# Tuning a minibinder against a DUF7660 protein

On this bacterial DUF7660 domain-containing protein, the binder covers a mostly helical surface that mixes aromatic and aliphatic side chains with polar and acidic ones.

Target sequence: MNLTEINKIKDKNDFLAFMDWIIKDFQNNRIEWENTDLLNYFEAIQSWIGDMEGFYQNTGQTEPKEVDWRFIATILIAAKFYE

Starting 94-residue minibinder: SEEKRERRRRVLERIAREIRRYIEKAEEEGSGVSEEALEALKEFLEYVEELLERKEYESDESYKEFVERLKELYLTHFKDDDEFMLMLLQVNRN

Modelled complex:
């Protein structure tokens, strides 16, 4: 599964299904991950959140006003490869 | 810097792989991708491969142009496509 599900995440159960997917992706598809140790992953989360306005602007979206399950999933998948 | 150049190379290589996969799926029957969109994907892939071969991503201007062309491809042919949003999610940093 790729990220086709990001925009469909609405509630806790959707988020738990996403977490199952990303856990399996880390286990089975490690070569596609740029950030494979915990420190790098945390730093990637921080960096992407600091830069995130560009993403919403580039995709014609309004930046989220509140933290929700979709936003949490977005930052977790961004941190897979954001440098 | 060397870190920046290497980051850009990895981003371009990932995006080239994603575009290749997308083209393969789009050429299957029932994909729903228009002939025009498929042509745009192929042209964009050639452009990205040329950037990689010639290392033009080392230029800030050329890398910025790449990001703008990816954005235009998204807005023109693949608006709201989650795979293309993933690509745009990767290119926020210069």
């Amino acid at each position: 599964m790729n990220l086709t599900e990001i925009n469909k995440i609405k509630d806790k159960n959707d988020f738990l299904a996403f977490m199952d997917w990303i856990i399996k992706d880390f286990q089975n598809n490690r070569i596609e991950w740029e950030n494979t140790d915990l420190l790098n992953y945390f730093e990637a989360i921080q960096s992407w959140i600091g830069d995130m306005e560009g993403f919403y602007q580039n995709t014609g979206q309004t930046e989220p006003k509140e933290v929700d399950w979709r936003f949490i999933a977005t930052i977790l998948i961004a941190a897979k490869f954001y440098e | 810097s060397e870190e920046k150049r290497e980051r850009r190379r990895r981003v371009l290589e990932r995006i080239a792989r994603e575009i290749r996969r997308y083209i393969e799926k789009a050429e299957e029957e029932g994909s729903g991708v228009s002939e025009e969109a498929l042509e745009a994907l192929k042209e964009f892939l050639e452009y990205v491969e040329e950037l990689l071969e010639r290392k033009e991503y080392e230029s800030d201007e050329s890398y910025k142009e790449f990001v703008e062309r990816l954005k235009e491809l998204y807005l023109t042919h693949f608006k709201d496509d989650d795979e293309f949003m993933l690509m745009l999610l990767q290119v926020n940093r210069n």

All structures and binding outcomes here are computed predictions, not measurements. Each round makes one or two replacements in the template, the best design so far.

## Round 1: L89F

Should the L89F variant bind worse than the template?

Result: Yes, it is predicted to bind worse. Leu89, on binder helix 4, nestles against target Trp48, Phe55, Ala78 and Phe81. With phenylalanine the binder has no reliable placement, suggesting that the ring fits this hydrophobic pocket poorly.

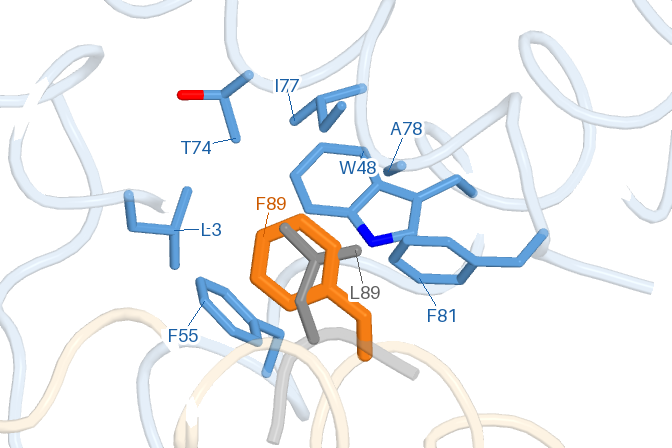
L89F near target Trp48, Phe55 and Phe81, with the old side chain gray, the new one orange and target residues blue. Here and below, any dashes link polar atoms that lie close in one sampled model; a bond that most other predictions lack is treated as absent in the text.

## Round 2: R93T

Would switching to R93T improve the binder?

Result: No, the predicted change is lateral, so the template stays. In the binder's tail, Arg93 makes a salt bridge to target Asp51 and hydrogen bonds to Ser47, Tyr82 and Glu83. Threonine bonds to target Asn58 instead, while binder Asn94 picks up Asp51, perhaps compensating.

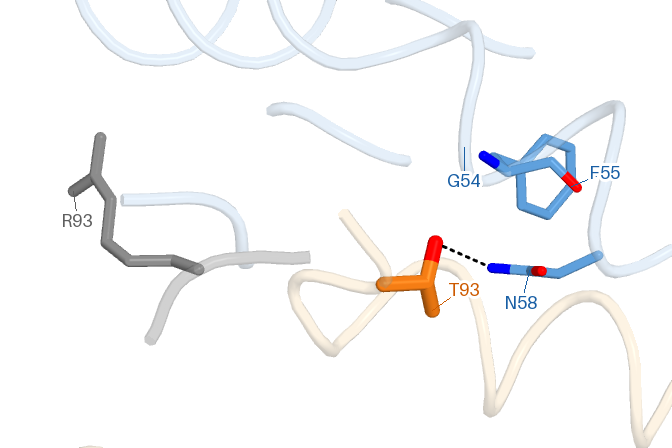
R93T near target Phe55 and Asn58, with the old binder overlaid on the new pose.

## Round 3: Q90F and N92V

Do Q90F and N92V give better affinity?

Result: No, predicted affinity is about equal, and neither is kept. Binder position 90 leans on target Phe81 either way. In the tail, Val92 gives up a hydrogen bond to target Phe55's backbone but adds packing against Trp48 and Asp51, possibly an even trade.

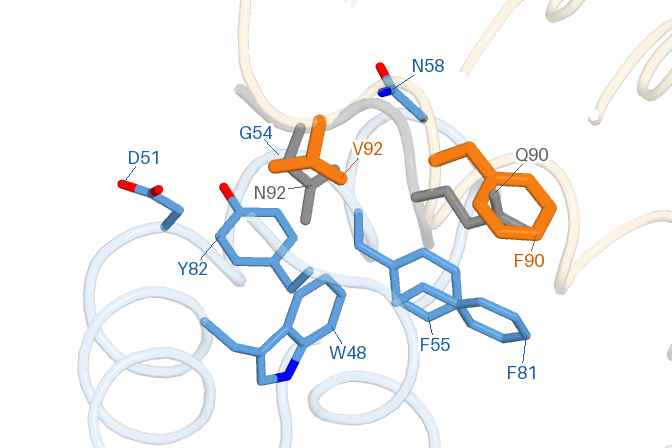
Q90F and N92V near target Trp48, Phe55 and Phe81.

## Round 4: L88M and R93K

Should L88M with R93K bind worse than the template?

Result: No, it is predicted to bind far better and becomes the template. On helix 4, Leu88 reached only target Thr59, whereas flexible Met88 also covers Phe55 and Asn58. Lys93 preserves arginine's links to target Asp51 and Ser47. The broader packing may help, but this round cannot separate the two replacements.

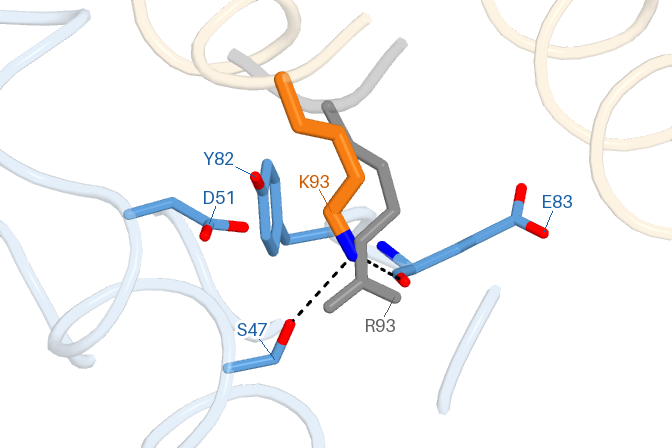
R93K near target Ser47, Asp51, Tyr82 and Glu83.

## Round 5: M88W

Would adopting M88W be an improvement?

Result: No, a large setback is predicted. Tryptophan touches the same target residues as methionine: Phe55, Asn58 and Thr59. However, binder Arg10 and Arg14 lose their salt bridges to target Glu83, so the bulky ring may shift the binder.

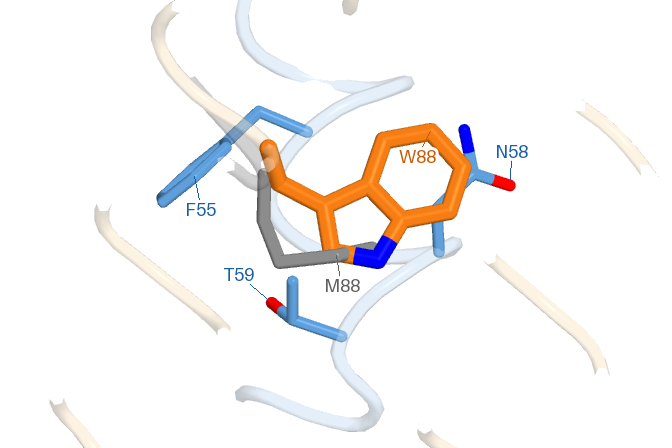
M88W near target Phe55, Asn58 and Thr59.

## Round 6: M88L and L89F

Do M88L and L89F raise affinity?

Result: No, predicted affinity is far poorer. Binder Met88 and Leu89 both rested on target Phe55, and replacing them leaves no convincing bound arrangement. This echoes round 1, although restoring Leu88 may also contribute.

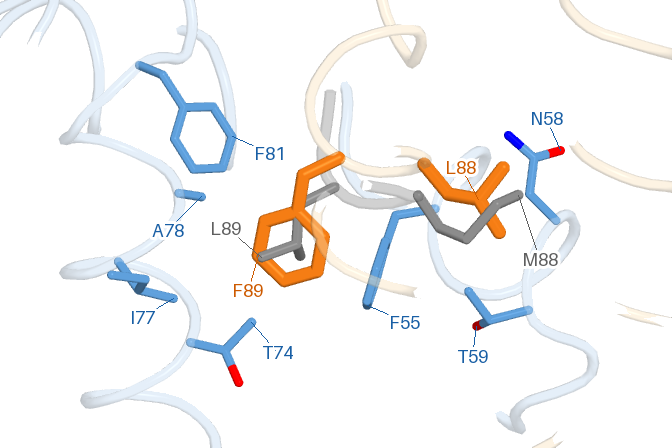
M88L and L89F near target Phe55, Thr59 and Phe81.

## Round 7: R10Y and N92D

Should R10Y with N92D weaken binding?

Result: Yes, predicted binding is far worse, and the binder's position becomes uncertain. Tyrosine removes the helix 1 charge that paired with target Glu83, while aspartate puts a negative charge where Asn92 touched target Asp51. Either could hurt on this acidic surface.

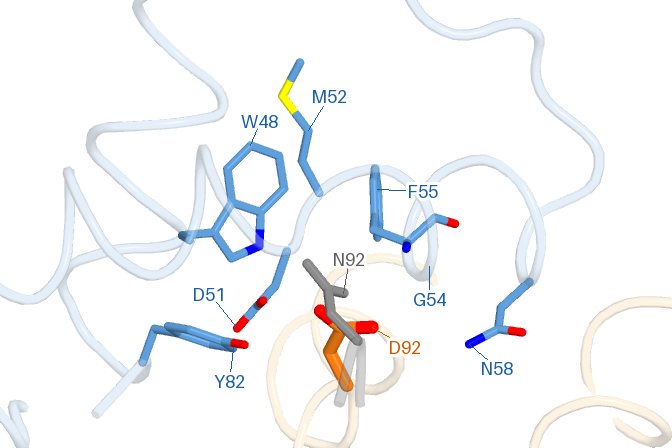
N92D near target Trp48, Asp51 and Tyr82.

## Round 8: D82N and M85V

Would taking D82N and M85V improve the binder?

Result: Yes, an improvement is predicted, and both enter the template. On helix 4, position 82 moves from target Thr4 and Asn7 to Glu5, while Val85 keeps target Phe55 and adds Ile6. Shedding a negative charge near a glutamate could help, as could the extra hydrophobic contact.

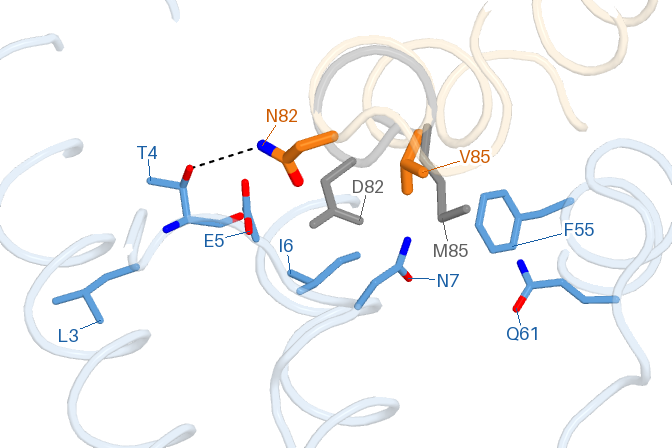
D82N and M85V near target Glu5, Ile6 and Phe55.

## Round 9: Y74W

Does Y74W give better affinity than the template?

Result: No, predicted affinity is poorer. Either ring on binder helix 3 lies against target Thr59. Elsewhere, binder Val85 loses target Ile6 while other contacts form, leaving no clear explanation.

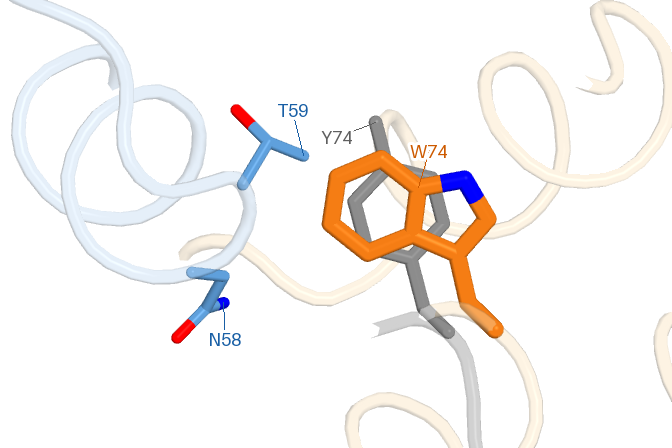
Y74W near target Asn58 and Thr59.

## Round 10: V67N and N82H

Should V67N with N82H bind less well?

Result: Yes, it is expected to bind worse. Binder Val67 only grazed target Asn58, and asparagine makes no lasting contact. His82 retains the contact with target Glu5. These small differences explain little, though asparagine may be less favorable within helix 3.

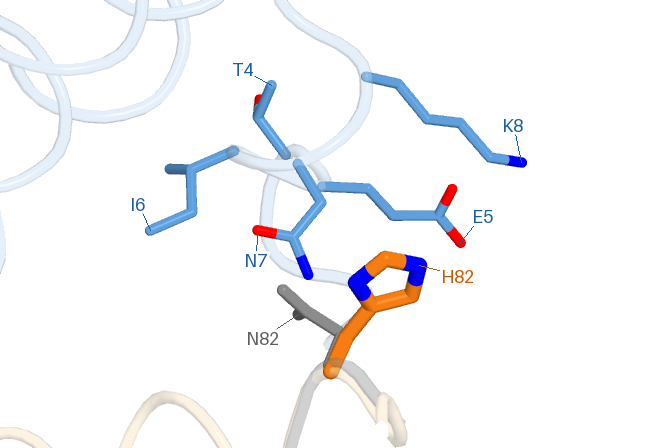
N82H near target Thr4, Glu5 and Asn7.

## Round 11: R10W

Would moving to R10W improve the design?

Result: No, it is a predicted setback. Binder Arg10 forms salt bridges with target Glu34 and Glu83, whereas tryptophan merely brushes Glu34. An uncharged ring seems a poor partner for these two acids.

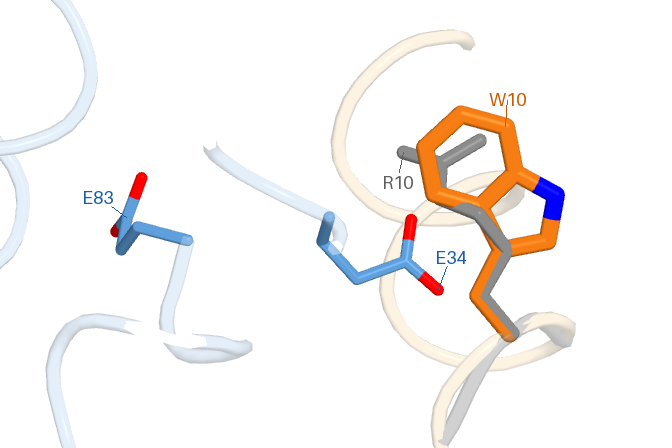
R10W near target Glu34 and Glu83.

## Round 12: L75H

Does L75H increase affinity?

Result: Yes, predicted affinity is better, and His75 joins the template. Like leucine, this helix 3 histidine sits against target Thr59, but it also hydrogen bonds to the backbone of target Asn58. Adding a polar bond without losing the packing plausibly explains the gain.

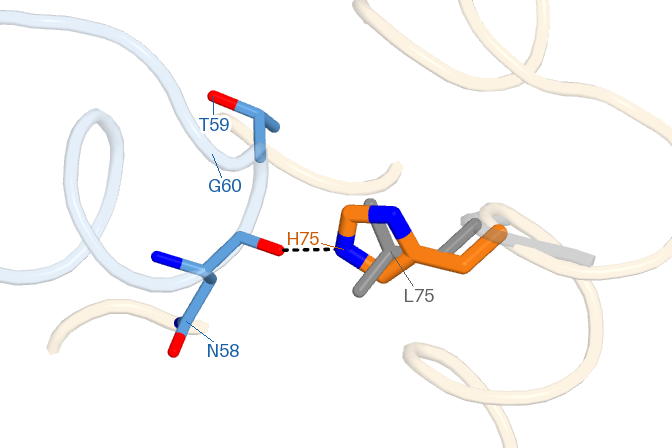
L75H near target Asn58, Thr59 and Gly60.

## Round 13: Q90P

Should Q90P bind worse than the template?

Result: Yes, modelled binding is far worse. Position 90 still touches target Phe81, but binder Arg14 loses its bonds to target Phe81 and Glu83. Proline lacks the backbone hydrogen that helices rely on and may distort helix 4, a problem phenylalanine did not pose in round 3.

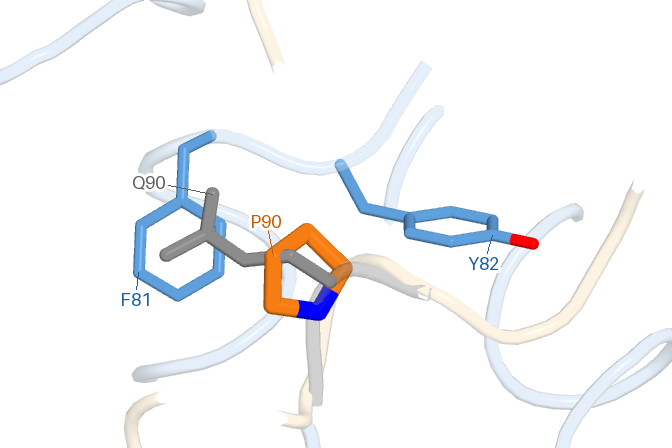
Q90P near target Phe81 and Tyr82.

## Round 14: K93L

Would swapping in K93L help?

Result: No, the prediction is a large setback. Binder Lys93 pairs with target Asp51 and hydrogen bonds to Ser47 and the Glu83 backbone, while leucine finds no stable contact. Since threonine matched arginine earlier, hydrogen bonding may matter more here than charge alone.

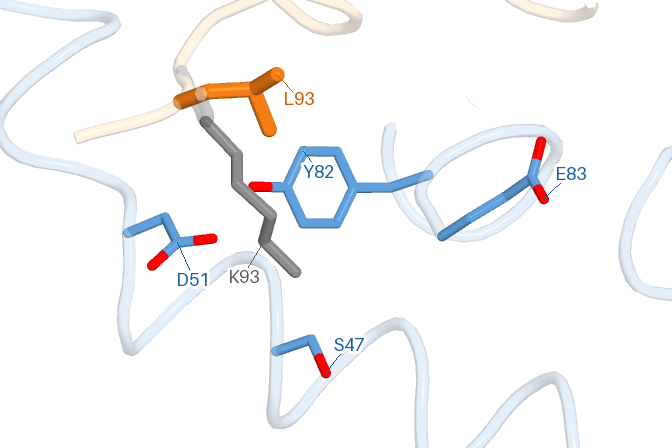
K93L near target Ser47, Asp51 and Glu83.

## Round 15: M88T

Does M88T give the binder better affinity?

Result: No, computed affinity is far poorer. Binder Met88 spans target Phe55, Asn58 and Thr59, but threonine keeps only Thr59. It is probably too short to cover the patch.

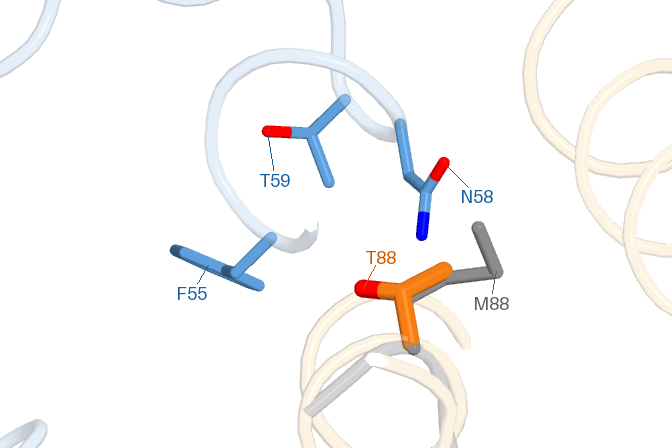
M88T near target Phe55, Asn58 and Thr59.

## Round 16: N92M

Should N92M make binding worse?

Result: Yes, it is predicted to be far worse. Binder Asn92 hydrogen bonds to the target backbone at Asp51 and Phe55, and with methionine no dependable complex emerges. Valine was tolerated alongside Q90F, so length is a likelier problem than lost polarity.

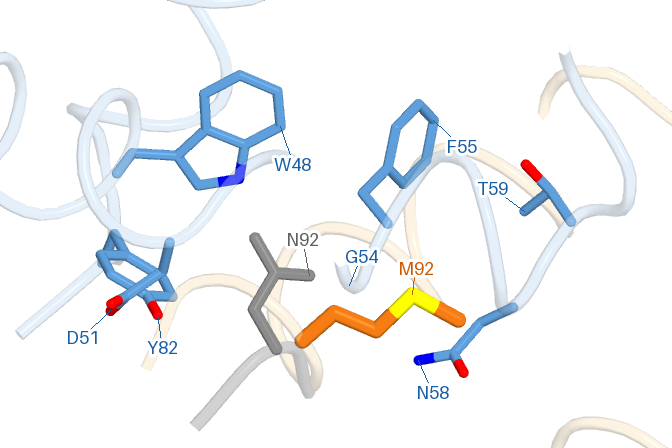
N92M overlaid on the earlier design's pose, near target Asp51, Phe55 and Tyr82.

## Round 17: L89F

Would L89F improve the current template?

Result: No, a large setback is predicted. This time Phe89 settles on the target, reaching Thr74 and Ile77 but losing leucine's packing against Trp48. Binder Arg14 also stops packing against target Phe81, and Arg17 loses its salt bridge to target Glu32. The ring again seems too bulky.

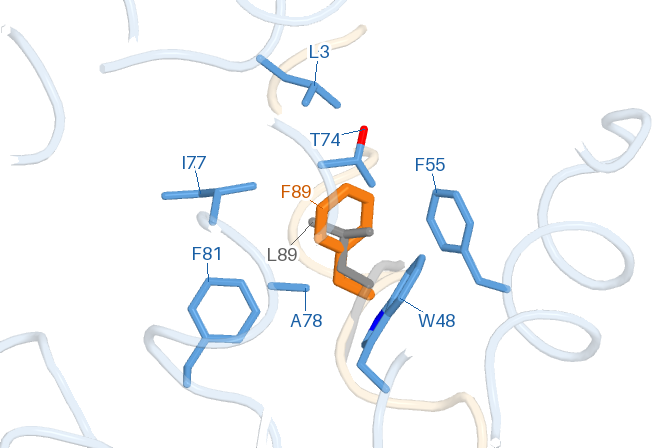
L89F near target Trp48, Thr74, Ile77 and Phe81.

## The design with L75H, D82N, M85V, L88M and R93K

The best design is the template from round 12, predicted to bind far better than the start, with a confidently modelled interface.

Final sequence: SEEKRERRRRVLERIAREIRRYIEKAEEEGSGVSEEALEALKEFLEYVEELLERKEYESDESYKEFVERLKELYHTHFKDDNEFVLMMLQVNKN

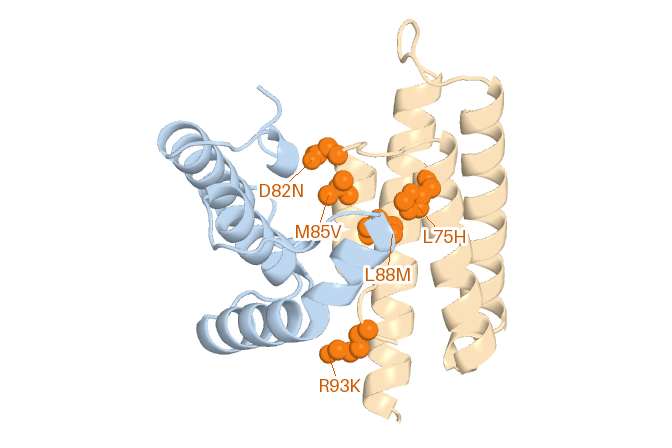
The final complex, with the target pale blue, the binder pale orange and the replaced side chains as orange spheres.

## What this target wants

The predictions favor carefully sized hydrophobic side chains on binder helix 4: Leu89 among target Trp48, Phe55, Ala78 and Phe81, and long, flexible Met88 across target Phe55, Asn58 and Thr59. Neutral Asn82 and compact Val85 are favored as a pair near target Glu5 and Ile6.

Around this core, they favor polar partners. Helix 1 arginines meet target Glu32, Glu34 and Glu83, binder His75 and Asn92 bond to the target backbone, and binder Lys93 reaches target Ser47 and Asp51.

In the binder, the predictions argue against phenylalanine at 89, a bulky or short residue at 88, proline at 90, a long side chain at 92, leucine at 93, and tryptophan at 10 or 74.